Shaping a minibinder against an HMA domain-containing protein

The starting design is an 89-residue helical minibinder that lays its fourth helix across the strands and loops of its target, an HMA domain-containing protein from a Verrucomicrobiota bacterium. Its third helix adds contacts with an adjoining loop. All structures here are computer models, and every outcome comes from comparing modelled interfaces rather than from measurement.

Target sequence: MDDEAKNLSGAEEYVSLSIEITKPIDPKTEKNIREAVEKADGILDDSLHLTEKTITICYDPVRLGKDEVVNLLKQAGAEFDSVQADRAPLL

Starting binder sequence: SILMAAKNLVLSVRMHYNKSPDADLRRALNKLEDIYEGIKAGRVREVKPEAFRAMKELIAVLKSIEISDPDYSMIIMNINRFKRALRAN

The predicted pose of the binder on its target:
């Protein structure tokens, strides 16, 4: 969905990907996720946000596709059912 | 513009602060507001090292407080926009 005629503003757009996890993430899996995120070109520094229920990450869609981010998280050991990805507007 | 990037960062931090006041966040926000004023006054080169330090402090605070996923992501995105603008100048 475009952002209602603001798509042409010239503002930088990032994507916030939120994942609802089905299983608590143990420390080893958390370490693997952080390492994988750190290596990936296109993921915004420090954007990984882990709670008991969600994994949230921000990326540059020019450099990295949604499916690549999803696969990266799965390969690192995250288990989840649903993925929500939204373009991040300016304020 | 670098001024707009600084303003957007300040506004996104202030928005969260107004919902969930926190002393450490107040201090980080104060530093960002000072940096914004310095940029507005044309002192970009002078404030640049302080801006990077302030963003590092802000990130540390964000990781230590309770914050919603949308608020966290918005602030991080604005940090990245501001860093890019600073590096371009």
């Amino acid at each position: 969905m475009d952002d209602e005629a603001k798509n042409l503003s010239g503002a930088e757009e990032y994507v916030s990907l939120s994942i609802e996890i089905t299983k608590p993430i143990d420390p080893k899996t958390e370490k693997n996720i952080r390492e994988a995120v750190e290596k990936a070109d296109g993921i915004l520094d420090d954007s990984l946000h882990l709670t008991e229920k969600t994994i949230t990450i921000c990326y540059d869609p020019v450099r990295l596709g949604k499916d690549e981010v999803v696969n990266l998280l799965k390969q690192a050991g995250a288990e989840f059912d649903s993925v929500q990805a939204d373009r991040a507007p300016l304020l | 513009s670098i001024l707009m990037a600084a303003k957007n960062l300040v506004l996104s931090v202030r928005m969260h602060y107004n919902k969930s006041p926190d002393a450490d966040l107040r201090r980080a926000l104060n530093k960002l507001e000072d940096i914004y004023e310095g940029i507005k006054a044309g002192r970009v080169r002078e404030v640049k090292p302080e801006a990077f330090r302030a963003m590092k402090e802000l990130i540390a605070v964000l990781k230590s407080i309770e914050i919603s996923d949308p608020d966290y992501s918005m602030i991080i995105m604005n940090i990245n926009r501001f860093k890019r603008a600073l590096r371009a100048n």

Each design adds mutations to the parent sequence, the best binder so far, and is compared with it. Mutations are always in the binder.

The first design changes asparagine 78 to tryptophan and arginine 81 to glutamate. Asn78 only grazes target Leu91, while Arg81 hydrogen-bonds to the backbone of target Glu12 and packs against Tyr14 and Leu90. The bottom line is poorer predicted binding. No reliable pose emerges, so the new contacts are unknown. Glutamate cannot donate the backbone hydrogen bond and may be repelled by Glu12, though the bulky tryptophan could also contribute.

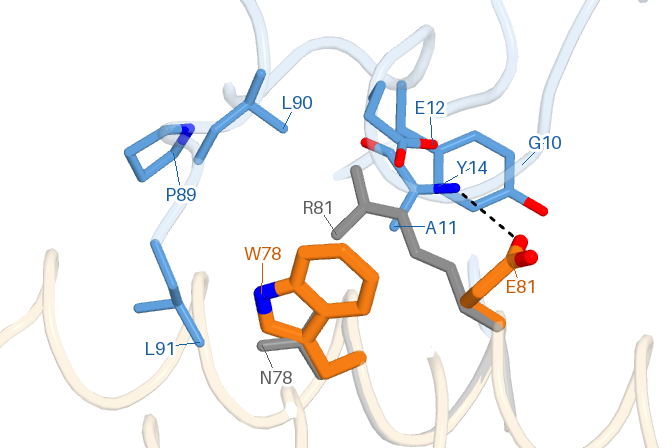
Arginine 81 to glutamate and asparagine 78 to tryptophan near target Glu12, Tyr14, Leu90 and Leu91, with old side chains gray, new ones orange and target residues blue. Here and below, any dashes link polar atoms that lie close in one sampled model; the text goes by what most predictions agree on, which may be fewer bonds.

The next design changes aspartate 69 to glutamine and asparagine 80 to aspartate. Asp69 hydrogen-bonds to target His49, Thr54 and Thr56, and Asn80 rests on target Tyr14 and Leu44. Predicted affinity goes down sharply, and the binder's placement becomes uncertain. Longer, neutral glutamine may fit poorly among polar groups that suit a short carboxylate, while Asp80 adds negative charge facing an acidic target.

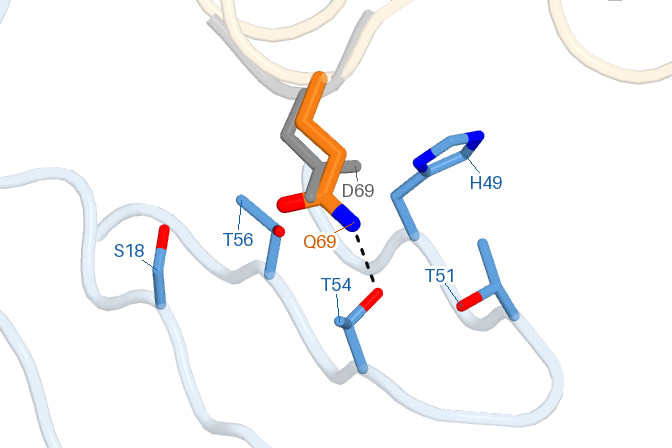
Aspartate 69 to glutamine beside target His49, Thr54 and Thr56.

Isoleucine 67 to serine is paired with serine 73 to aspartate. Ile67, in a loop, brushes target His49, and Ser73 hydrogen-bonds to target Ser16. The mutations are predicted to compromise affinity severely, leaving no dependable pose. A charged side chain may be hard to accommodate against the target's strand, and losing isoleucine could loosen the binder's loop.

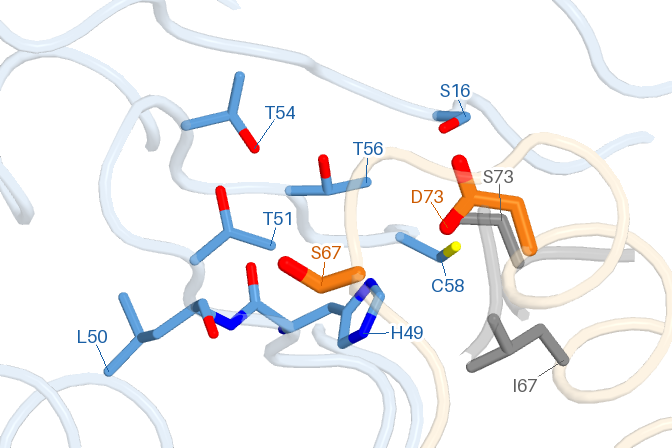
Serine 73 to aspartate and isoleucine 67 to serine, overlaid on the parent's pose near target Ser16 and His49.

Isoleucine 59 to leucine comes with arginine 81 to glutamate. Ile59 packs against target Asp46, and Arg81 meets the backbone of target Glu12. The variant falls into a much weaker class of predicted affinity, with no settled pose. Both designs carrying Glu81 lose ground, which casts suspicion on the charge reversal, although neither tests it alone.

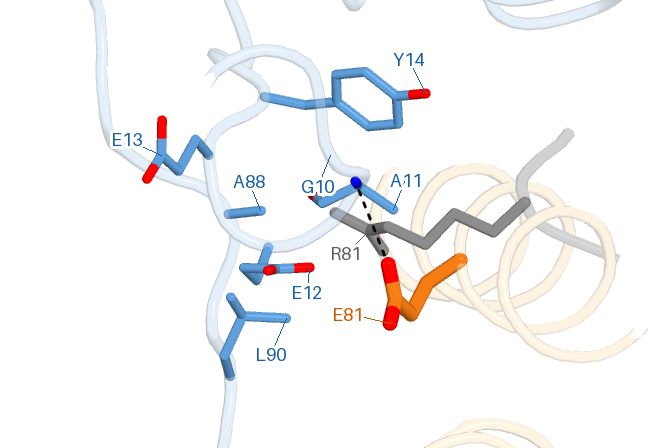
Arginine 81 to glutamate near target Glu12, Tyr14 and Leu90.

The binder is next modified through lysine 63 to asparagine and tyrosine 72 to leucine. Lys63 forms a salt bridge with target Asp46, while Tyr72 hydrogen-bonds to that residue's backbone and lies against target Ser47 and His49. Modelled affinity falls steeply, and no convincing complex forms. Asparagine lacks the charge and leucine the hydroxyl, so the binder probably loses its grip on this loop.

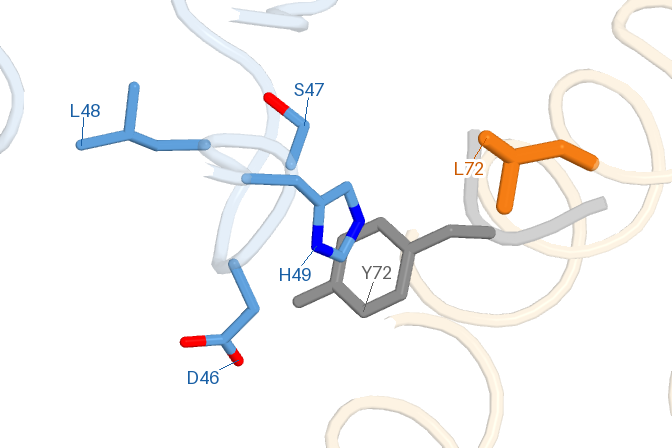
Tyrosine 72 to leucine beside target Asp46, Ser47 and His49.

Another design changes isoleucine 59 to methionine and tyrosine 72 to arginine. Both original residues touch target Asp46, at its surface and through a backbone hydrogen bond, respectively. The result is far poorer predicted binding, without a trustworthy pose. Arginine can donate hydrogen bonds, but its flexible chain may be a poor substitute for a rigid ring that holds a hydroxyl in place. Methionine's share is unknown.

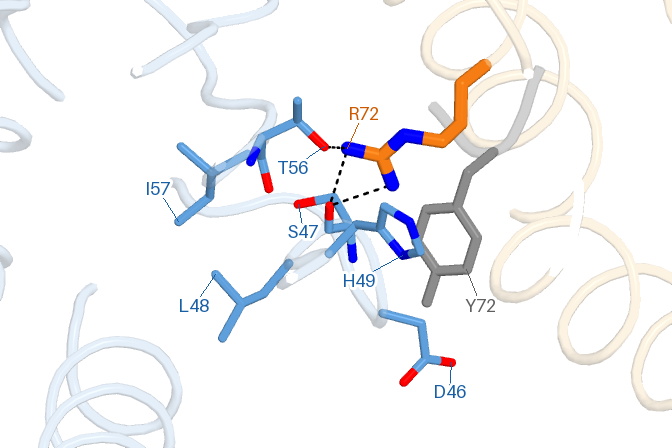
Tyrosine 72 to arginine beside target Asp46, Ser47 and His49.

Serine 12 to glycine accompanies isoleucine 76 to arginine. Ser12 makes only glancing contact with target Leu91, whereas Ile76 packs against target Asp46 and Ser47. Computed affinity goes far down, and the docking is unresolved. Despite the nearby acid, arginine may be too long for the space isoleucine fills. Glycine could also destabilize the binder's first helix.

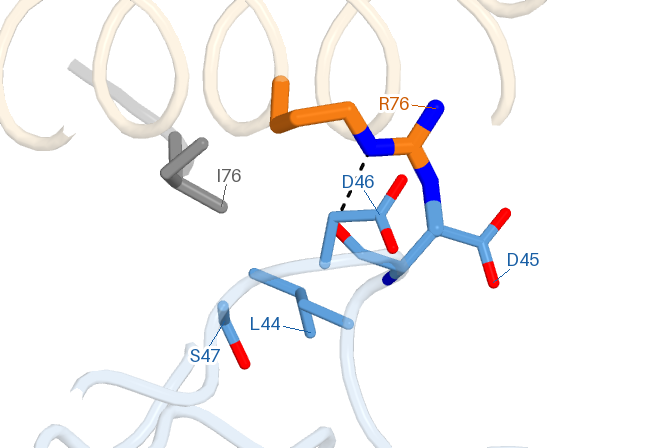
Isoleucine 76 to arginine near target Leu44, Asp45, Asp46 and Ser47.

The following design changes alanine 5 to arginine and methionine 77 to isoleucine. Ala5 has no lasting contact with the target, while Met77 lies on target Tyr14, Val15, Ser16, Cys58 and Ala88. The mutations boost predicted affinity, and this becomes the parent sequence. Arg5 forms a salt bridge with target Glu12, and Ile77 keeps the packing on Tyr14, Cys58 and Ala88. Binder Arg81 now also packs on Glu12 and hydrogen-bonds to the backbone of target Pro89, while binder Met74 leaves target Leu91 and binder Asn80 leaves Tyr14. The gain may come from the charge pair, from a less flexible side chain on a largely hydrophobic patch, or from both.

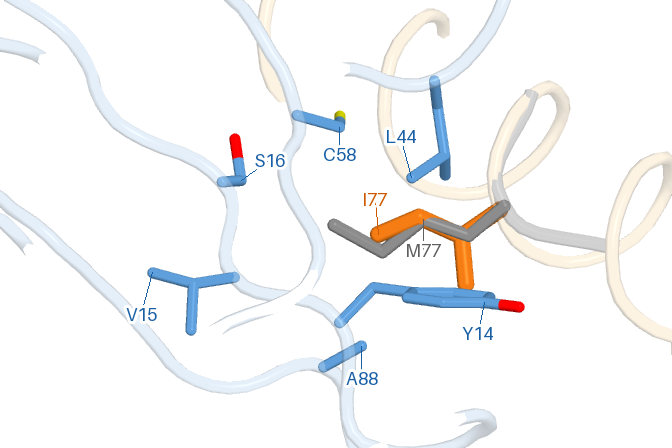
Methionine 77 to isoleucine against target Tyr14, Cys58 and Ala88.

On this parent, isoleucine 59 to tryptophan is combined with aspartate 69 to leucine. Ile59 rests on target Asp46, and Asp69 bonds with target His49, Thr54 and Thr56. Predicted affinity is badly compromised, and the model finds no firm placement. Leucine cannot make those hydrogen bonds, which echoes the earlier removal of Asp69, and tryptophan may crowd the loop.

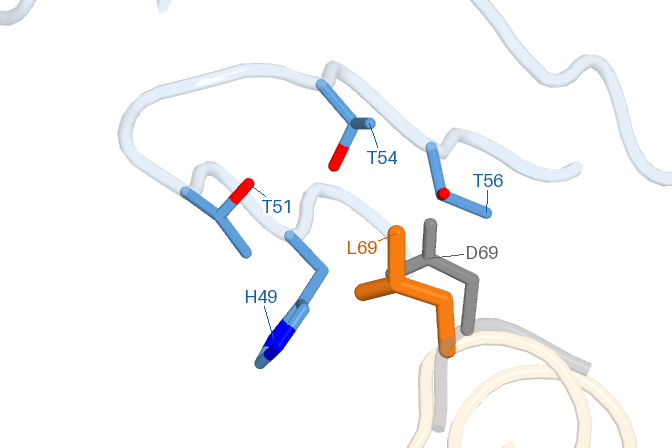
Aspartate 69 to leucine beside target His49, Thr54 and Thr56.

Next come serine 73 to tyrosine and isoleucine 76 to asparagine. Ser73 bonds with target Ser16, and Ile76 covers target Asp46 and Ser47. With these mutations, expected affinity falls a long way and the pose is uncertain. As with aspartate, a larger residue at position 73 may not fit against the strand, while asparagine gives up nonpolar packing at 76.

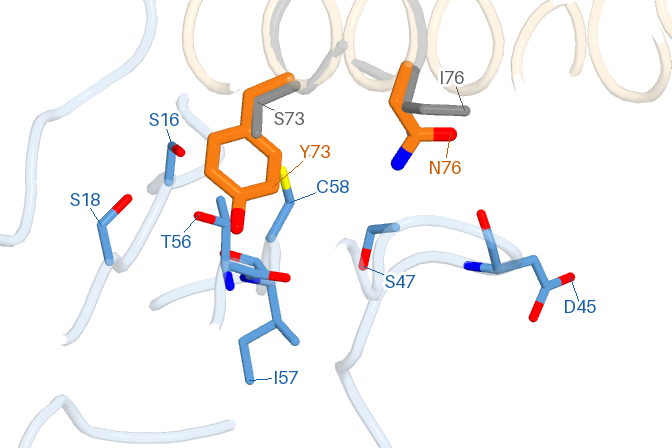
Serine 73 to tyrosine and isoleucine 76 to asparagine, overlaid on the parent's pose near target Ser16, Asp45 and Ser47.

Lysine 63 to alanine is joined by tyrosine 72 to glutamate. The original residues hold target Asp46 by its side chain and backbone, respectively. The verdict is much poorer predicted binding, with no credible pose. Alanine cannot form the salt bridge, and glutamate is likely to be repelled by the acidic loop. Leucine, arginine and glutamate have each fared badly at position 72, though always alongside another mutation.

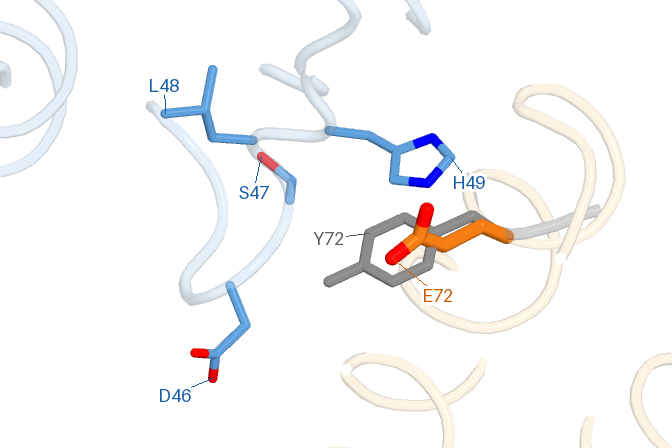
Lysine 63 to alanine's companion mutation, tyrosine 72 to glutamate, overlaid on the parent's pose beside target Asp46, Ser47 and His49.

A further design changes isoleucine 77 to leucine and arginine 81 to glutamine. Ile77 sits on target Tyr14, Cys58 and Ala88, and Arg81 bonds to the backbone of target Glu12 and Pro89. Predicted affinity drops markedly. The binder shifts, with Leu77 keeping Tyr14 and Cys58 but trading Ala88 for target Leu44 and Leu90, and Gln81 scarcely reaching Glu12. Binder Arg5 loses its salt bridge and binder Ser73 its hydrogen bond. Either leucine's different branching or the loss of arginine's reach and charge could explain the displacement.

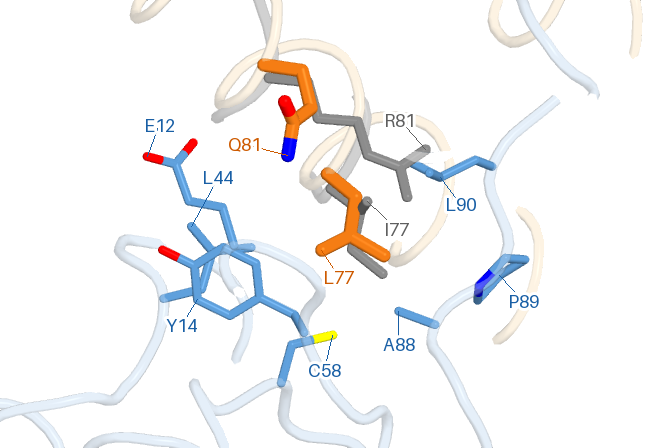
Isoleucine 77 to leucine and arginine 81 to glutamine among target Glu12, Tyr14, Cys58 and Pro89.

Lysine 56 to glutamate is tried with asparagine 80 to histidine. Lys56 makes no regular contact with the target, and Asn80 packs against target Leu44. The mutations raise predicted affinity, and the design becomes the parent sequence. His80 keeps Leu44, packs on target Glu4 and Asp45, and hydrogen-bonds to Glu4 and the Asp45 backbone. Its polar ring seems well suited to this mixed acidic and nonpolar surface. Glu56 stays clear of the target, so histidine is the likelier cause, although it is not tested alone.

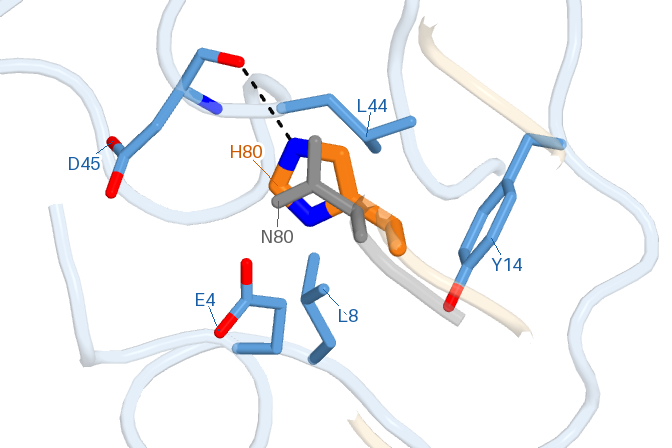
Asparagine 80 to histidine among target Glu4, Leu44 and Asp45.

Isoleucine 59 to valine is then paired with asparagine 89 to glutamine. Ile59 touches target Asp46, while Asn89, at the binder's end, has no persistent partner. Predicted affinity is essentially unaltered, and the parent is kept. Val59 still packs on Asp46 and Gln89 remains free, though binder Asn8 loses its packing on target Leu91. The smaller branched side chain appears sufficient at position 59.

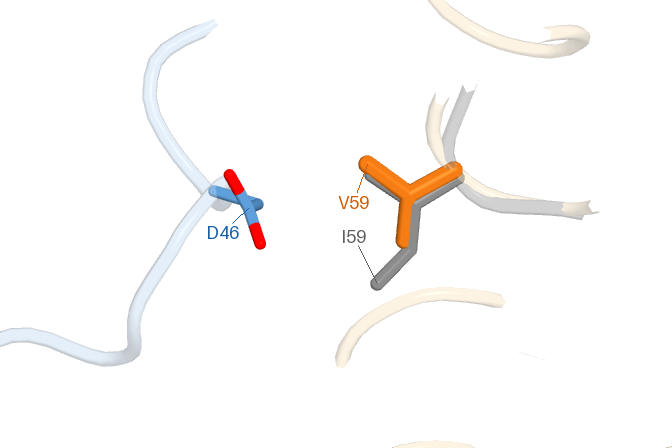
Isoleucine 59 to valine beside target Asp46.

Isoleucine 35 to valine is also combined with isoleucine 59 to valine. Ile35, in the second helix, does not engage the target, while Ile59 rests on target Asp46. Modelled affinity holds about steady, and the parent stays. Val35 makes no steady contact, and Val59 again reaches Asp46. Binder Arg5 gains a hydrogen bond to the backbone of target Leu90 as binder Asn8 slips off Leu91, an exchange with no evident net effect.

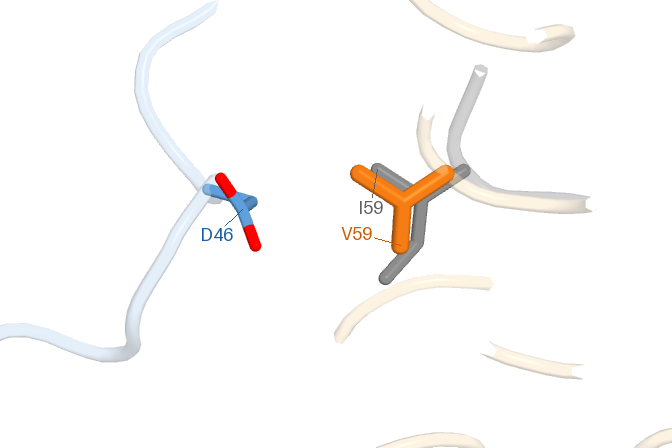
Isoleucine 59 to valine against target Asp46.

Histidine 80 to glutamine comes with arginine 84 to asparagine. His80 engages target Glu4, Leu44 and Asp45, while Arg84 packs on target Gly10 and forms a salt bridge with Glu12. Predicted binding is about the same, and neither mutation is carried forward. Gln80 packs on target Leu8, Tyr14 and Leu44, Asn84 hydrogen-bonds to Glu12 and Tyr14, and binder Ile76 gains Leu44. The new contacts seem to offset those lost.

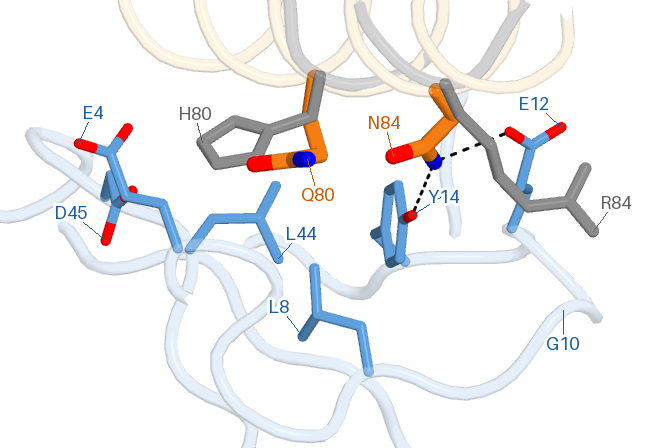
Histidine 80 to glutamine and arginine 84 to asparagine near target Glu4, Glu12, Tyr14 and Leu44.

The best design overall carries alanine 5 to arginine, lysine 56 to glutamate, methionine 77 to isoleucine and asparagine 80 to histidine. It is predicted to bind far better than the starting design, and its interface is modelled with confidence.

Final binder sequence: SILMRAKNLVLSVRMHYNKSPDADLRRALNKLEDIYEGIKAGRVREVKPEAFRAMEELIAVLKSIEISDPDYSMIIINIHRFKRALRAN

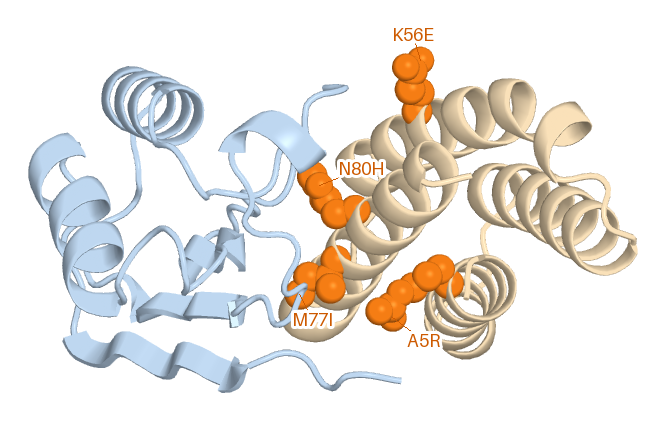
The whole final complex, with the target pale blue, the binder pale orange and side chains that differ from the start as orange spheres.

For this target, the predictions favor a precisely fitted fourth helix, with the caution that all mutations were tested in pairs. The binder's short, acidic Asp69 suits target His49, Thr54 and Thr56, and its small Ser73 suits target Ser16. Around target Asp46, the models favor positive Lys63, the ring and hydroxyl of Tyr72, nonpolar Ile76, and isoleucine or valine at 59. Binder Ile77 fits the patch of target Tyr14, Cys58 and Ala88. Position 80 takes histidine, or glutamine when paired with Asn84. At the acidic edge, the favored design sets Arg5, Arg81 and Arg84 against target Glu12, and Arg87 against target Asp2 and Glu4. The predictions argue against new negative charges at binder positions 72, 73, 80 and 81, bulky residues at 73, polar residues at 76, and giving up the hydrogen bonds of Asp69, Tyr72 or Arg81.